# Editing an antibody Fv against a HypC/HybG/HupF family chaperone

The target is a HypC/HybG/HupF family hydrogenase formation chaperone from Pseudomonadota.

Target sequence: MCIGVPMRVLEHGEVMALCEGRGEFKRINMLLVGDCPPGSWVMTFLGAARNVLSEEDAAEINRALDELESILRGEAVFEGRLPDFTGSG

Starting Fv, numbered sequentially along each chain: VH: QVQLVQSGSELKKPGASVKVSCKASGYTFTQGELNWVRQAPGQGLEWMGWIVTDIGIPTYAQGFTGRFVFSLDTSVSTAYLQISSLKAEDTAVYYCARFLIGGSESSYDEDDKDVWGQGTTVTVSS VL: DIQMTQSPSTLSASVGDRVTITCRASQSVSVLVAWYQQKPGKAPKLLIYKADSLESGVPSRFSGSGSGTEFTLTISSLQPDDFATYYCQQLWGIPITFGQGTKLEIK

In silico complex, binder last:
């Protein structure tokens, strides 16, 4: 299962932007969302930005991803359903 | 396994052209960019540019905007470097590569790998 | 363009020595520095990414540090297999740039 990941734009080039999120740095294809100023959040899926996120939405998604990672490491009991993080929706 | 396999070494005369191939396997070819790197004999590594493999848009470093052309054939997951009007100074090893920028143990993108082709030696001599 | 100035250009050392290679960027590159080892006739091999992260399969005697403009690669106890040329690379800006290399010679 591919999981969508919020990433923050650090530097924008012509097509590709340097982004940071969840301890990773990647160049992200920005064709679908266009130029975004540094500090913008985007939802990334398979190396491409799908949509722009508000800071609040990015934080909420990151909290859900933190819970998922905790469950996968065996650090916490998760009794709810896992969030849908697939970027394709 | 992620691999980049390049075409064999070439011996050319000045004024000729060469086309180096770089065939990718083991990852989604149309995701991200493919870099070209030059290394002249006894010299360091020099980034020539990249091509965004989704749509074929190249970016060339300064000094590589003339006789050097990046292209793709996505149907066979292959990138190409063409050098026209070859000069003796083009004698070098040419690499294709994907760079690992900053992954982590919890990476959600399994195609984020550092991979280099084996290199293609182009020798230009009279 | 971001220039990467690597020092020393050549380093002679003995098996068992601790060696340090440094790289200075002309402007901040955050932590986006990689270190490569290259042996004659071979493609570069990644050792360290993101300034201090050890690539899988690389011996733990290799380590990296730094952020911003100053970066180091350290080999804690030099082995005969470590005879090679080493390059730093920045991945923050376009063009991507490499240091000029350090040739590590074993005495």
């Amino acid at each position: 299962m591919c999981i969508g990941v919020p990433m923050r734009v650090l530097e924008h080039g012509e097509v590709m932007a340097l982004c940071e999120g969840r301890g990773e740095f990647k160049r992200i294809n920005m064709l679908l969302v266009g130029d975004c100023p540094p500090g913008s959040w985007v939802m990334t899926f398979l190396g491409a930005a799908r949509n722009v996120l508000s800071e609040e939405d990015a934080a909420e998604i990151n909290r859900a991803l933190d819970e998922l990672e905790s469950i996968l490491r065996g650090e916490a009991v998760f009794e709810g359903r896992l969030p849908d993080f697939t970027g394709s929706g | 396994q992620v691999q980049l396999v390049q075409s064999g070494s070439e011996l050319k005369k000045p004024g000729a052209s060469v086309k180096v191939s770089c065939k990718a396997s083991g990852y989604t070819f149309t995701q991200g960019e493919l870099n070209w790197v030059r290394q002249a004999p006894g010299q360091g590594l020099e980034w020539m540019g990249w091509i965004v493999t989704d749509i074929g848009i190249p970016t060339y470093a300064q000094g590589f905007t003339g006789r050097f052309v990046f292209s793709l054939d996505t149907s066979v997951s292959t990138a190409y470097l063409q050098i026209s009007s070859l000069k003796a100074e083009d004698t070098a090893v040419y690499y294709c590569a994907r760079f690992l920028i900053g992954g982590s143990e919890s990476s959600y993108d399994e195609d984020d790998k550092d991979v280099w082709g084996q290199g293609t030696t182009v020798t230009v001599s009279s | 363009d971001i220039q990467m100035t690597q020092s020393p250009s050549t380093l002679s050392a003995s098996v068992g020595d601790r060696v340090t290679i440094t790289c200075r960027a002309s402007q901040s590159v955050s932590v986006l520095v990689a270190w490569y080892q290259q042996k004659p006739g071979k493609a570069p091999k990644l050792l360290i990414y993101k300034a201090d992260s050890l690539e899988s399969g690389v011996p733990s005697r290799f380590s990296g540090s730094g952020s911003g403009t100053e970066f180091t690669l350290t080999i804690s106890s030099l082995q005969p297999d470590d005879f090679a040329t080493y390059y730093c690379q920045q991945l923050w800006g376009i063009p991507i740039t490499f240091g000029q290399g350090t040739k590590l010679e074993i005495k």

Every structure and outcome here is a model's prediction, not a laboratory measurement.

## VH Gly103Phe, VH Ser107Asp and VL Leu32Tyr

The starting Fv is the first template. VH Gly103 grazes target Gly23 and Glu24, VH Ser107 hydrogen-bonds to Glu24, and VL Leu32 rests against target Leu18 and Phe25.

The predicted effect is strongly negative, so the template stays. The candidate has no reliable pose to inspect. Crowding by the new rings or repulsion between VH Asp107 and target Glu24 could be responsible.

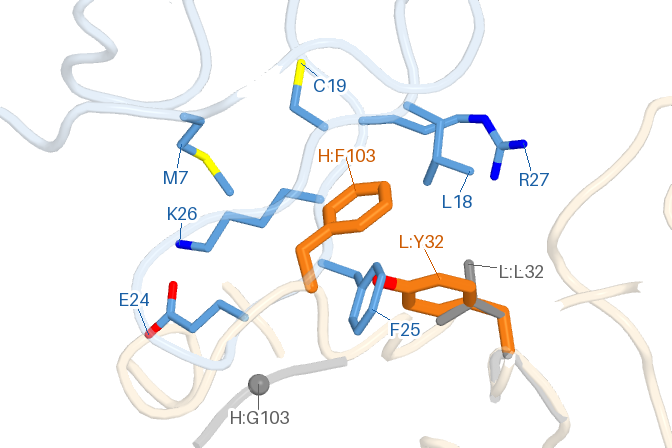
VH Gly103Phe and VL Leu32Tyr overlaid on the template's pose near target Leu18, Glu24 and Phe25, with old side chains gray, new ones orange and target residues blue. These views use one predicted model apiece and draw its polar contacts as dashes; only those that persist from model to model count as bonds in the text.

## VH Ser106Asp

VH Ser106, in CDR-H3, only brushes target Arg22, Glu24 and Glu69.

Computed binding is essentially unchanged, and the edit is set aside. The aspartate finds no lasting partner, so its charge probably has little to act on in this loop conformation.

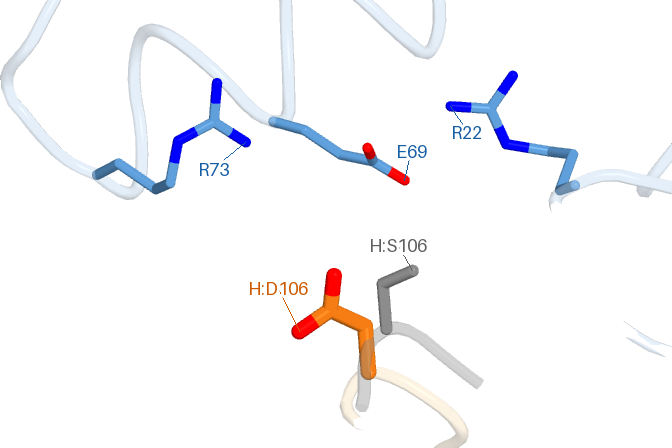
VH Ser106Asp with target Arg22, Glu69 and Arg73.

## VH Gln31Leu, Trp50Asp and Asp54His

VH Gln31 lies against target Leu46 and Gly47. In CDR-H2, Trp50 covers target Met16 and Arg27, and Asp54 hydrogen-bonds to target Asn29.

The modelled interaction gets weaker, and the candidate is dropped. VH Asp50 makes no stable contact, while Leu31 and His54 only skim the target. Losing both an aromatic surface and a hydrogen bond plausibly explains the decline.

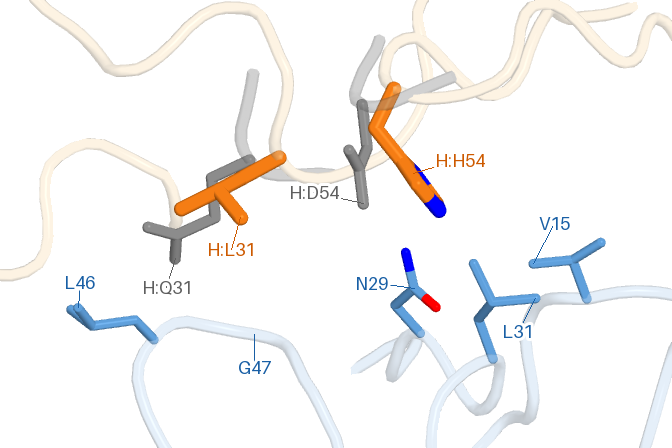
VH Gln31Leu and Asp54His with target Asn29, Leu31, Leu46 and Gly47.

## VH Ser104Arg and Ser107Gly

VH Ser104 lightly touches target Arg22, Gly23 and Glu24, while VH Ser107 hydrogen-bonds to Glu24.

The predicted effect is neutral, leaving the template in place. VH Arg104 forms no salt bridge and Gly107 loses its bonds, which suggests that these exposed polar contacts contribute little.

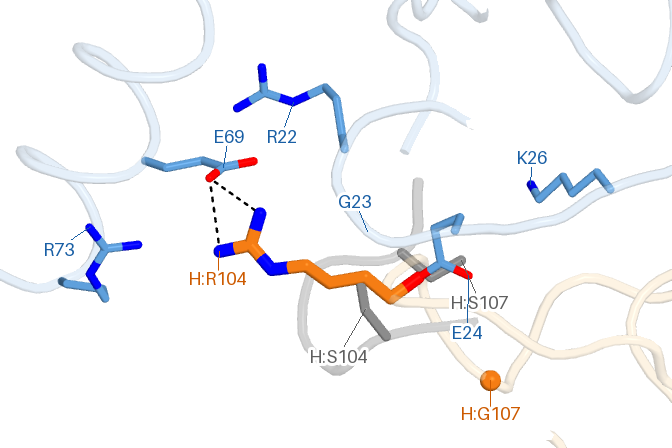
VH Ser104Arg and Ser107Gly with target Arg22, Gly23, Glu24 and Lys26.

## VH Gln31Ile

VH Gln31, in CDR-H1, sits against target Leu46 and Gly47.

This edit is predicted to stabilize the complex, and the candidate becomes the template. The isoleucine contacts Leu46 alone. A branched hydrocarbon probably suits that nonpolar neighbor better than an amide, which gives up water when buried.

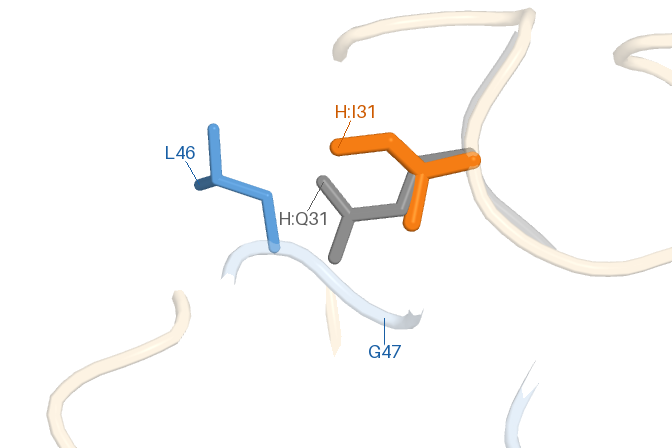
VH Gln31Ile with target Leu46 and Gly47.

## VH Gly102Pro and Ser106Thr

VH Gly102 shares a backbone hydrogen bond with target Phe25, and VH Ser106 grazes target Glu24.

Computed binding goes down sharply, so neither edit is kept. VH Pro102 touches Phe25 without the bond, and Thr106 remains peripheral. VH Glu105 comes close to the like-charged target Glu24, and VL Lys50 loses target Gly23 and Phe25. Proline, rigid and lacking a backbone NH, may distort the loop.

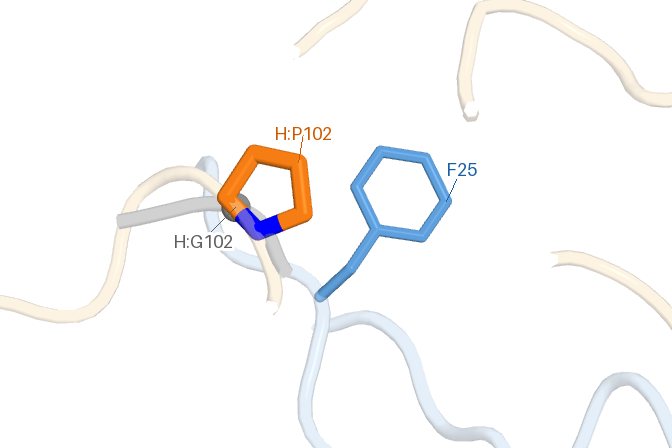
VH Gly102Pro with target Phe25.

## VH Ile31Leu and Ile101Trp

VH Ile31 contacts target Leu46, and VH Ile101 nestles against target Phe25 and Arg27.

The pair is predicted to destabilize the complex greatly and is discarded. VH Leu31 still reaches Leu46, but Trp101 keeps only Arg27. The pose shifts, and VL Leu91 loses its backbone hydrogen bond to target Arg27. The bulky indole is the likelier cause, though it is not tested alone.

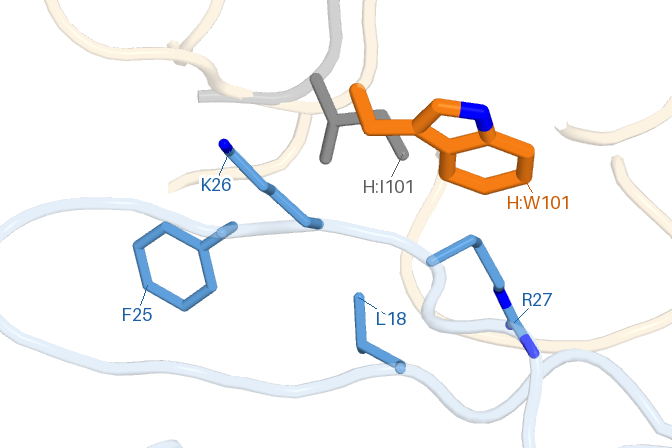
VH Ile101Trp with target Leu18, Phe25, Lys26 and Arg27.

## VH Gly103Arg and VL Ser30Arg

VH Gly103 skims target Gly23 and Glu24, and VL Ser30, in CDR-L1, skims target Phe25.

The modelled interaction gets stronger, and both edits enter the template. VL Arg30 forms a salt bridge with target Glu20 and lies against Phe25, while VH Arg103 stays marginal. VH Ile101 adds contacts with target Leu18 and Lys26, and the VH Ser104 backbone bonds to target Glu24. The gain may come from closer seating overall and cannot be assigned to either arginine.

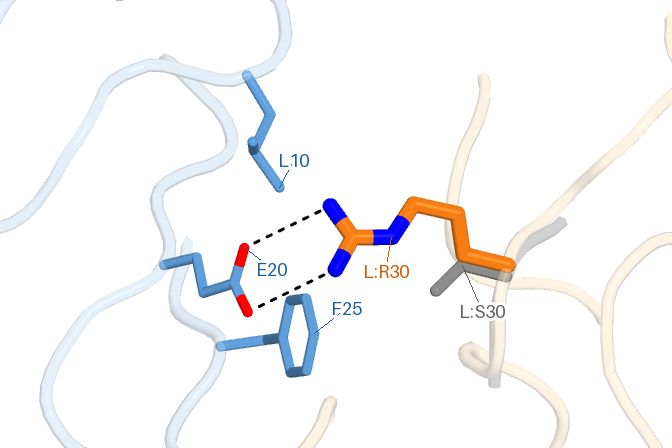
VL Ser30Arg with target Leu10, Glu20 and Phe25.

## VH Arg103Tyr, Glu105Pro and Ser106Asp

VH Arg103 brushes target Gly23 and Glu24, while VH Glu105 and Ser106 have no lasting contacts.

Computed binding goes up, making this the new template. VH Tyr103 bonds through its backbone to target Glu24. VH Pro105 rests on target Ile3 and Val5 and shares a backbone hydrogen bond with Ile3. VH Asp106 fits against target Val5, Thr44 and Phe45, forms a salt bridge with Lys26 and hydrogen-bonds to the backbone of Leu46 and Gly47. VH Ser107 now bonds to target Lys26 and Gly47 too.

Ser106Asp alone made no predicted difference earlier. Its new neighbors, perhaps especially the proline, probably shape the loop so that the carboxylate reaches this site.

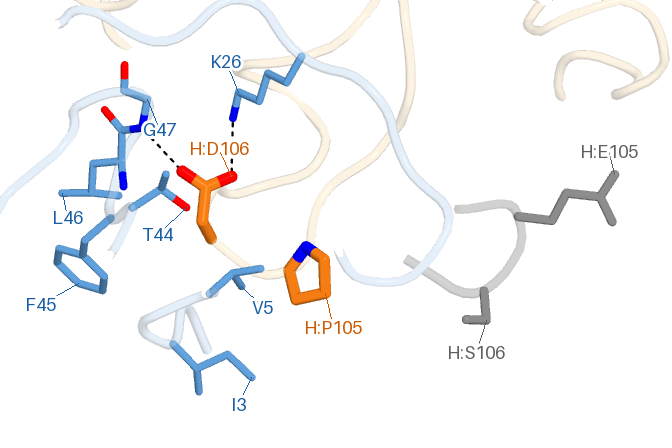
VH Glu105Pro and Ser106Asp, with the old binder overlaid on the new pose, near target Ile3, Val5, Lys26 and Leu46.

## VH Tyr108Ser and VL Leu32Arg

VH Tyr108 leans on target Cys2 and Leu46, and VL Leu32 on target Leu18 and Phe25.

The predicted effect is large and negative, so the template stands. No trustworthy pose emerges. Forcing a long, charged arginine onto a hydrophobic patch is a plausible cause, although the lost tyrosine may contribute.

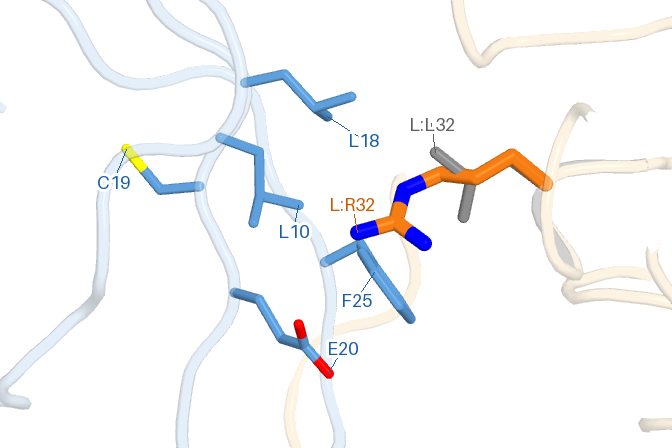
VL Leu32Arg overlaid on the template's pose near target Leu18, Glu20 and Phe25.

## VH Tyr108Gly and VL Trp92Phe

VH Tyr108 contacts target Cys2 and Leu46. VL Trp92, in CDR-L3, covers target Leu10 and Leu18 and bonds through its backbone to Arg27.

Computed binding holds level, and the edits are not adopted. VL Phe92 keeps Leu18 and the backbone bond, trading Leu10 for Glu11. VH Gly108 hardly reaches the target. The tyrosine therefore looks dispensable, which points to VL Leu32Arg in the previous loss.

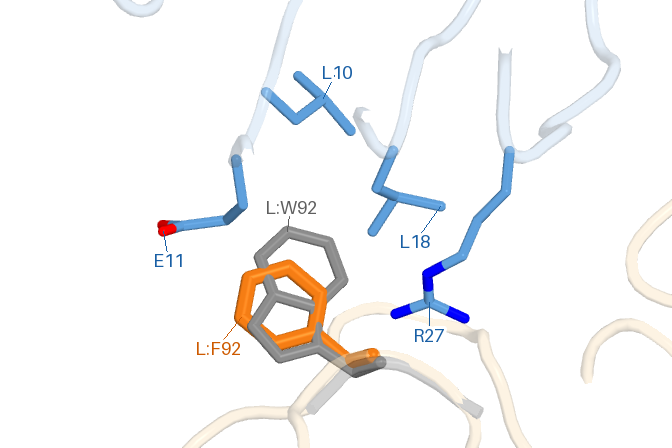
VL Trp92Phe with target Leu10, Glu11, Leu18 and Arg27.

## VH Ile101Leu

VH Ile101 lies against target Phe25 and Lys26.

The modelled interaction is about as strong as before, and the template keeps isoleucine. Leucine touches the same two residues, suggesting that aliphatic size matters more here than the branch point.

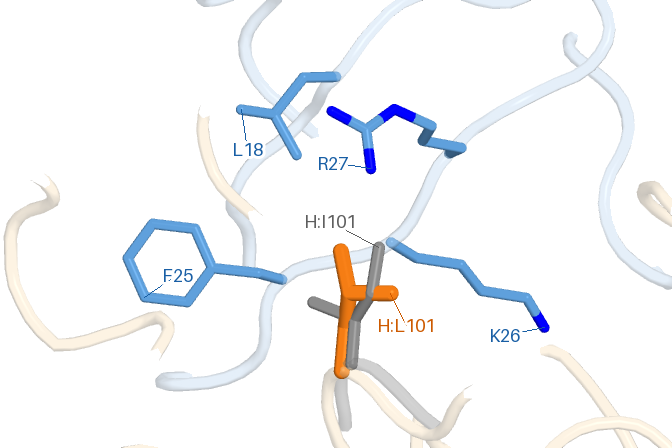
VH Ile101Leu with target Leu18, Phe25, Lys26 and Arg27.

## VH Asp106Trp and VL Gly93Phe

VH Asp106 pairs with target Lys26 and bonds to the backbone of Leu46 and Gly47. VL Gly93 grazes target Arg27.

These edits are predicted to destabilize the complex and are left behind. VH Trp106 touches target Ile3, Val5 and Glu69 but makes none of those polar bonds, and VH Pro105 loses Ile3. VL Phe93 merely skims target Glu11. Nonpolar bulk apparently cannot replace the carboxylate's network.

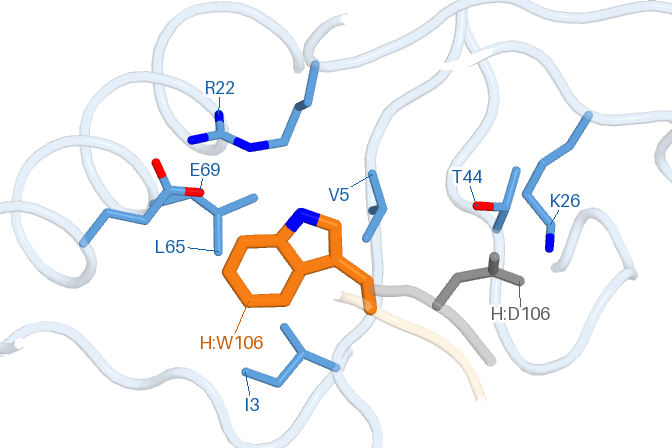
VH Asp106Trp with target Ile3, Val5, Lys26 and Glu69.

## VH Pro105Thr, Asp106Ser and Ser107Glu

VH Pro105 holds target Ile3 and Val5, while VH Asp106 and Ser107 both bond to target Lys26 and Gly47.

Computed binding goes down steeply, and the template is retained. None of the new residues keeps a stable contact. The loop tip seems to disengage as a unit, so no single edit can be blamed.

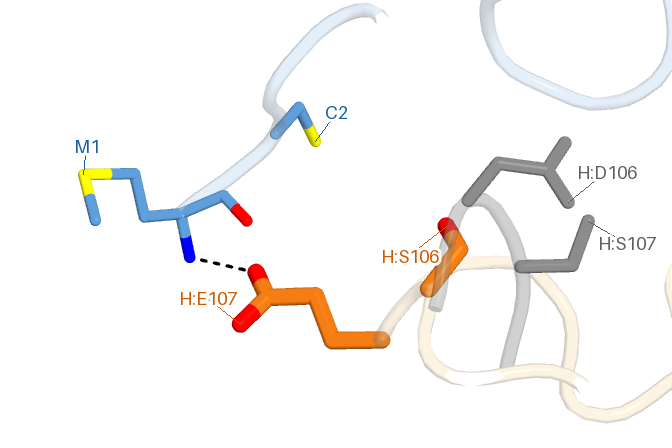
VH Asp106Ser and Ser107Glu, with the old binder overlaid on the new pose, near target Met1 and Cys2.

## VH Trp50Tyr, Gly102Asp and Asp106Leu

VH Trp50 contacts target Arg27, VH Gly102 brushes target Glu24 and Phe25, and VH Asp106 bonds to target Lys26, Leu46 and Gly47.

The modelled interaction gets much weaker, and the candidate is not carried forward. VH Tyr50 contacts target Met16, and VH Asp102 touches target Glu24 and bonds to the Phe25 backbone. VH Leu106 contacts only target Glu69, while VH Pro105 again loses Ile3. Removing the aspartate at VH position 106 is the likeliest cause, as it is common to three declines.

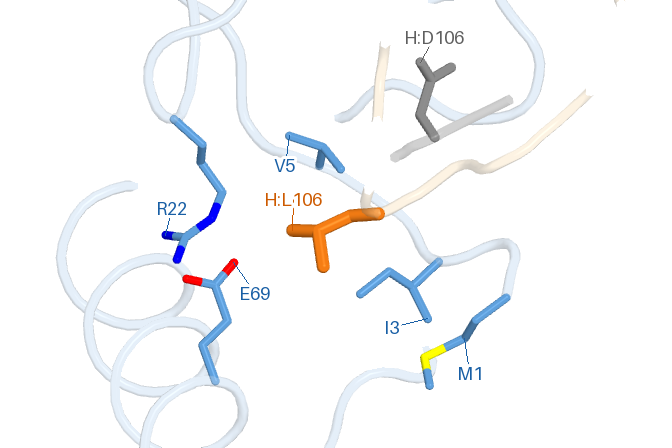
VH Asp106Leu, with the old binder overlaid on the new pose, near target Ile3, Val5 and Glu69.

## VH Tyr108Val and VL Trp92Tyr

VH Tyr108 touches target Cys2 and Leu46, and VL Trp92 engages target Leu10, Leu18 and Arg27.

The predicted effect is negligible, so the template is unchanged. VH Val108 just grazes Cys2, while VL Tyr92 contacts Glu11 and Leu18 and keeps the backbone bond to Arg27. A smaller aromatic ring again seems sufficient.

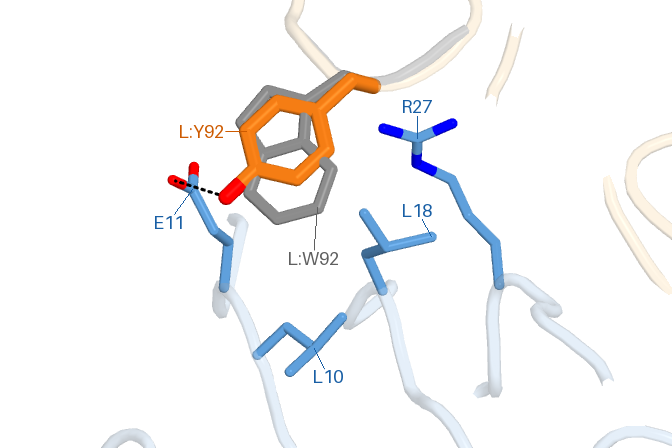
VL Trp92Tyr with target Leu10, Glu11, Leu18 and Arg27.

## VL Arg30Leu

VL Arg30 forms a salt bridge with target Glu20 and rests on Phe25.

Computed binding stays about the same, and arginine remains. The leucine only brushes target Leu10 and Phe25, while VL Lys50 regains contact with Phe25. The salt bridge may be worth little, or that neighboring contact may compensate.

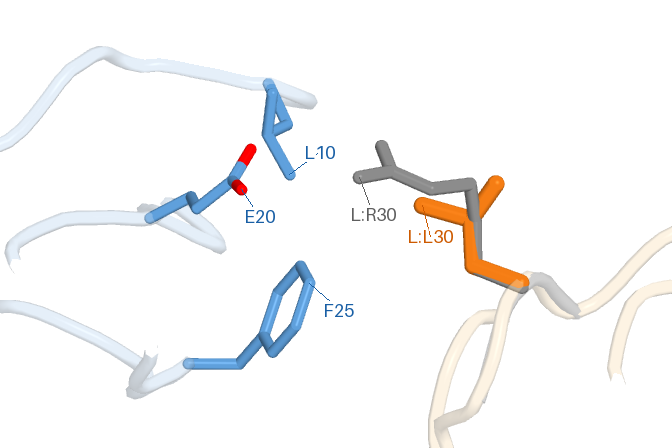
VL Arg30Leu with target Leu10, Glu20 and Phe25.

## The final design

The best design is the last template, carrying VH Gln31Ile, Gly103Tyr, Glu105Pro and Ser106Asp with VL Ser30Arg. Its interface is modelled with confidence, and its predicted binding is far stronger than that of the starting Fv.

Final sequence: VH: QVQLVQSGSELKKPGASVKVSCKASGYTFTIGELNWVRQAPGQGLEWMGWIVTDIGIPTYAQGFTGRFVFSLDTSVSTAYLQISSLKAEDTAVYYCARFLIGYSPDSYDEDDKDVWGQGTTVTVSS VL: DIQMTQSPSTLSASVGDRVTITCRASQSVRVLVAWYQQKPGKAPKLLIYKADSLESGVPSRFSGSGSGTEFTLTISSLQPDDFATYYCQQLWGIPITFGQGTKLEIK

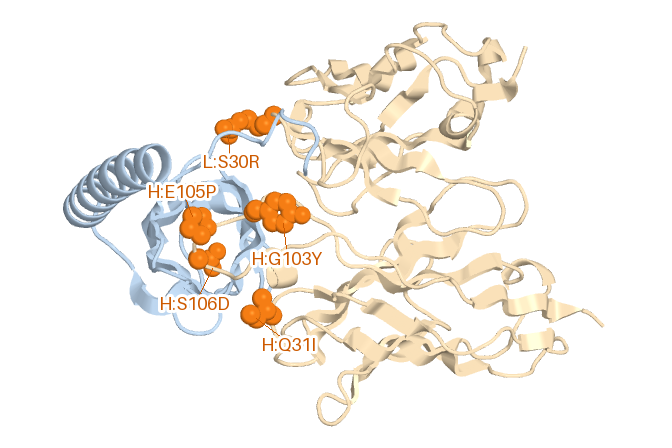
The final complex, with the target pale blue, the binder pale orange and side chains that differ from the start as orange spheres.

## What the target wants from a binder

The predictions favor a CDR-H3 tip with VH Pro105 against target Ile3 and Val5, and VH Asp106 held between target Lys26 and the Leu46–Gly47 backbone. The aspartate appears useful only when the surrounding loop positions it.

They also favor moderate aliphatic side chains on the hydrophobic patches: isoleucine at VH 31 for target Leu46, isoleucine or leucine at VH 101 for target Phe25, and leucine at VL 32 for target Leu18 and Phe25. VL 92 accepts tryptophan, phenylalanine or tyrosine, while VH 108 and VL 30 look permissive. VH Trp50 and Asp54, facing target Arg27 and Asn29, seem worth keeping.

The predictions argue against replacing VH Asp106 or Gly102, putting tryptophan at VH 101, and placing a bulky or charged residue at VL 32. Each of these cautions is inferred from candidates with several edits.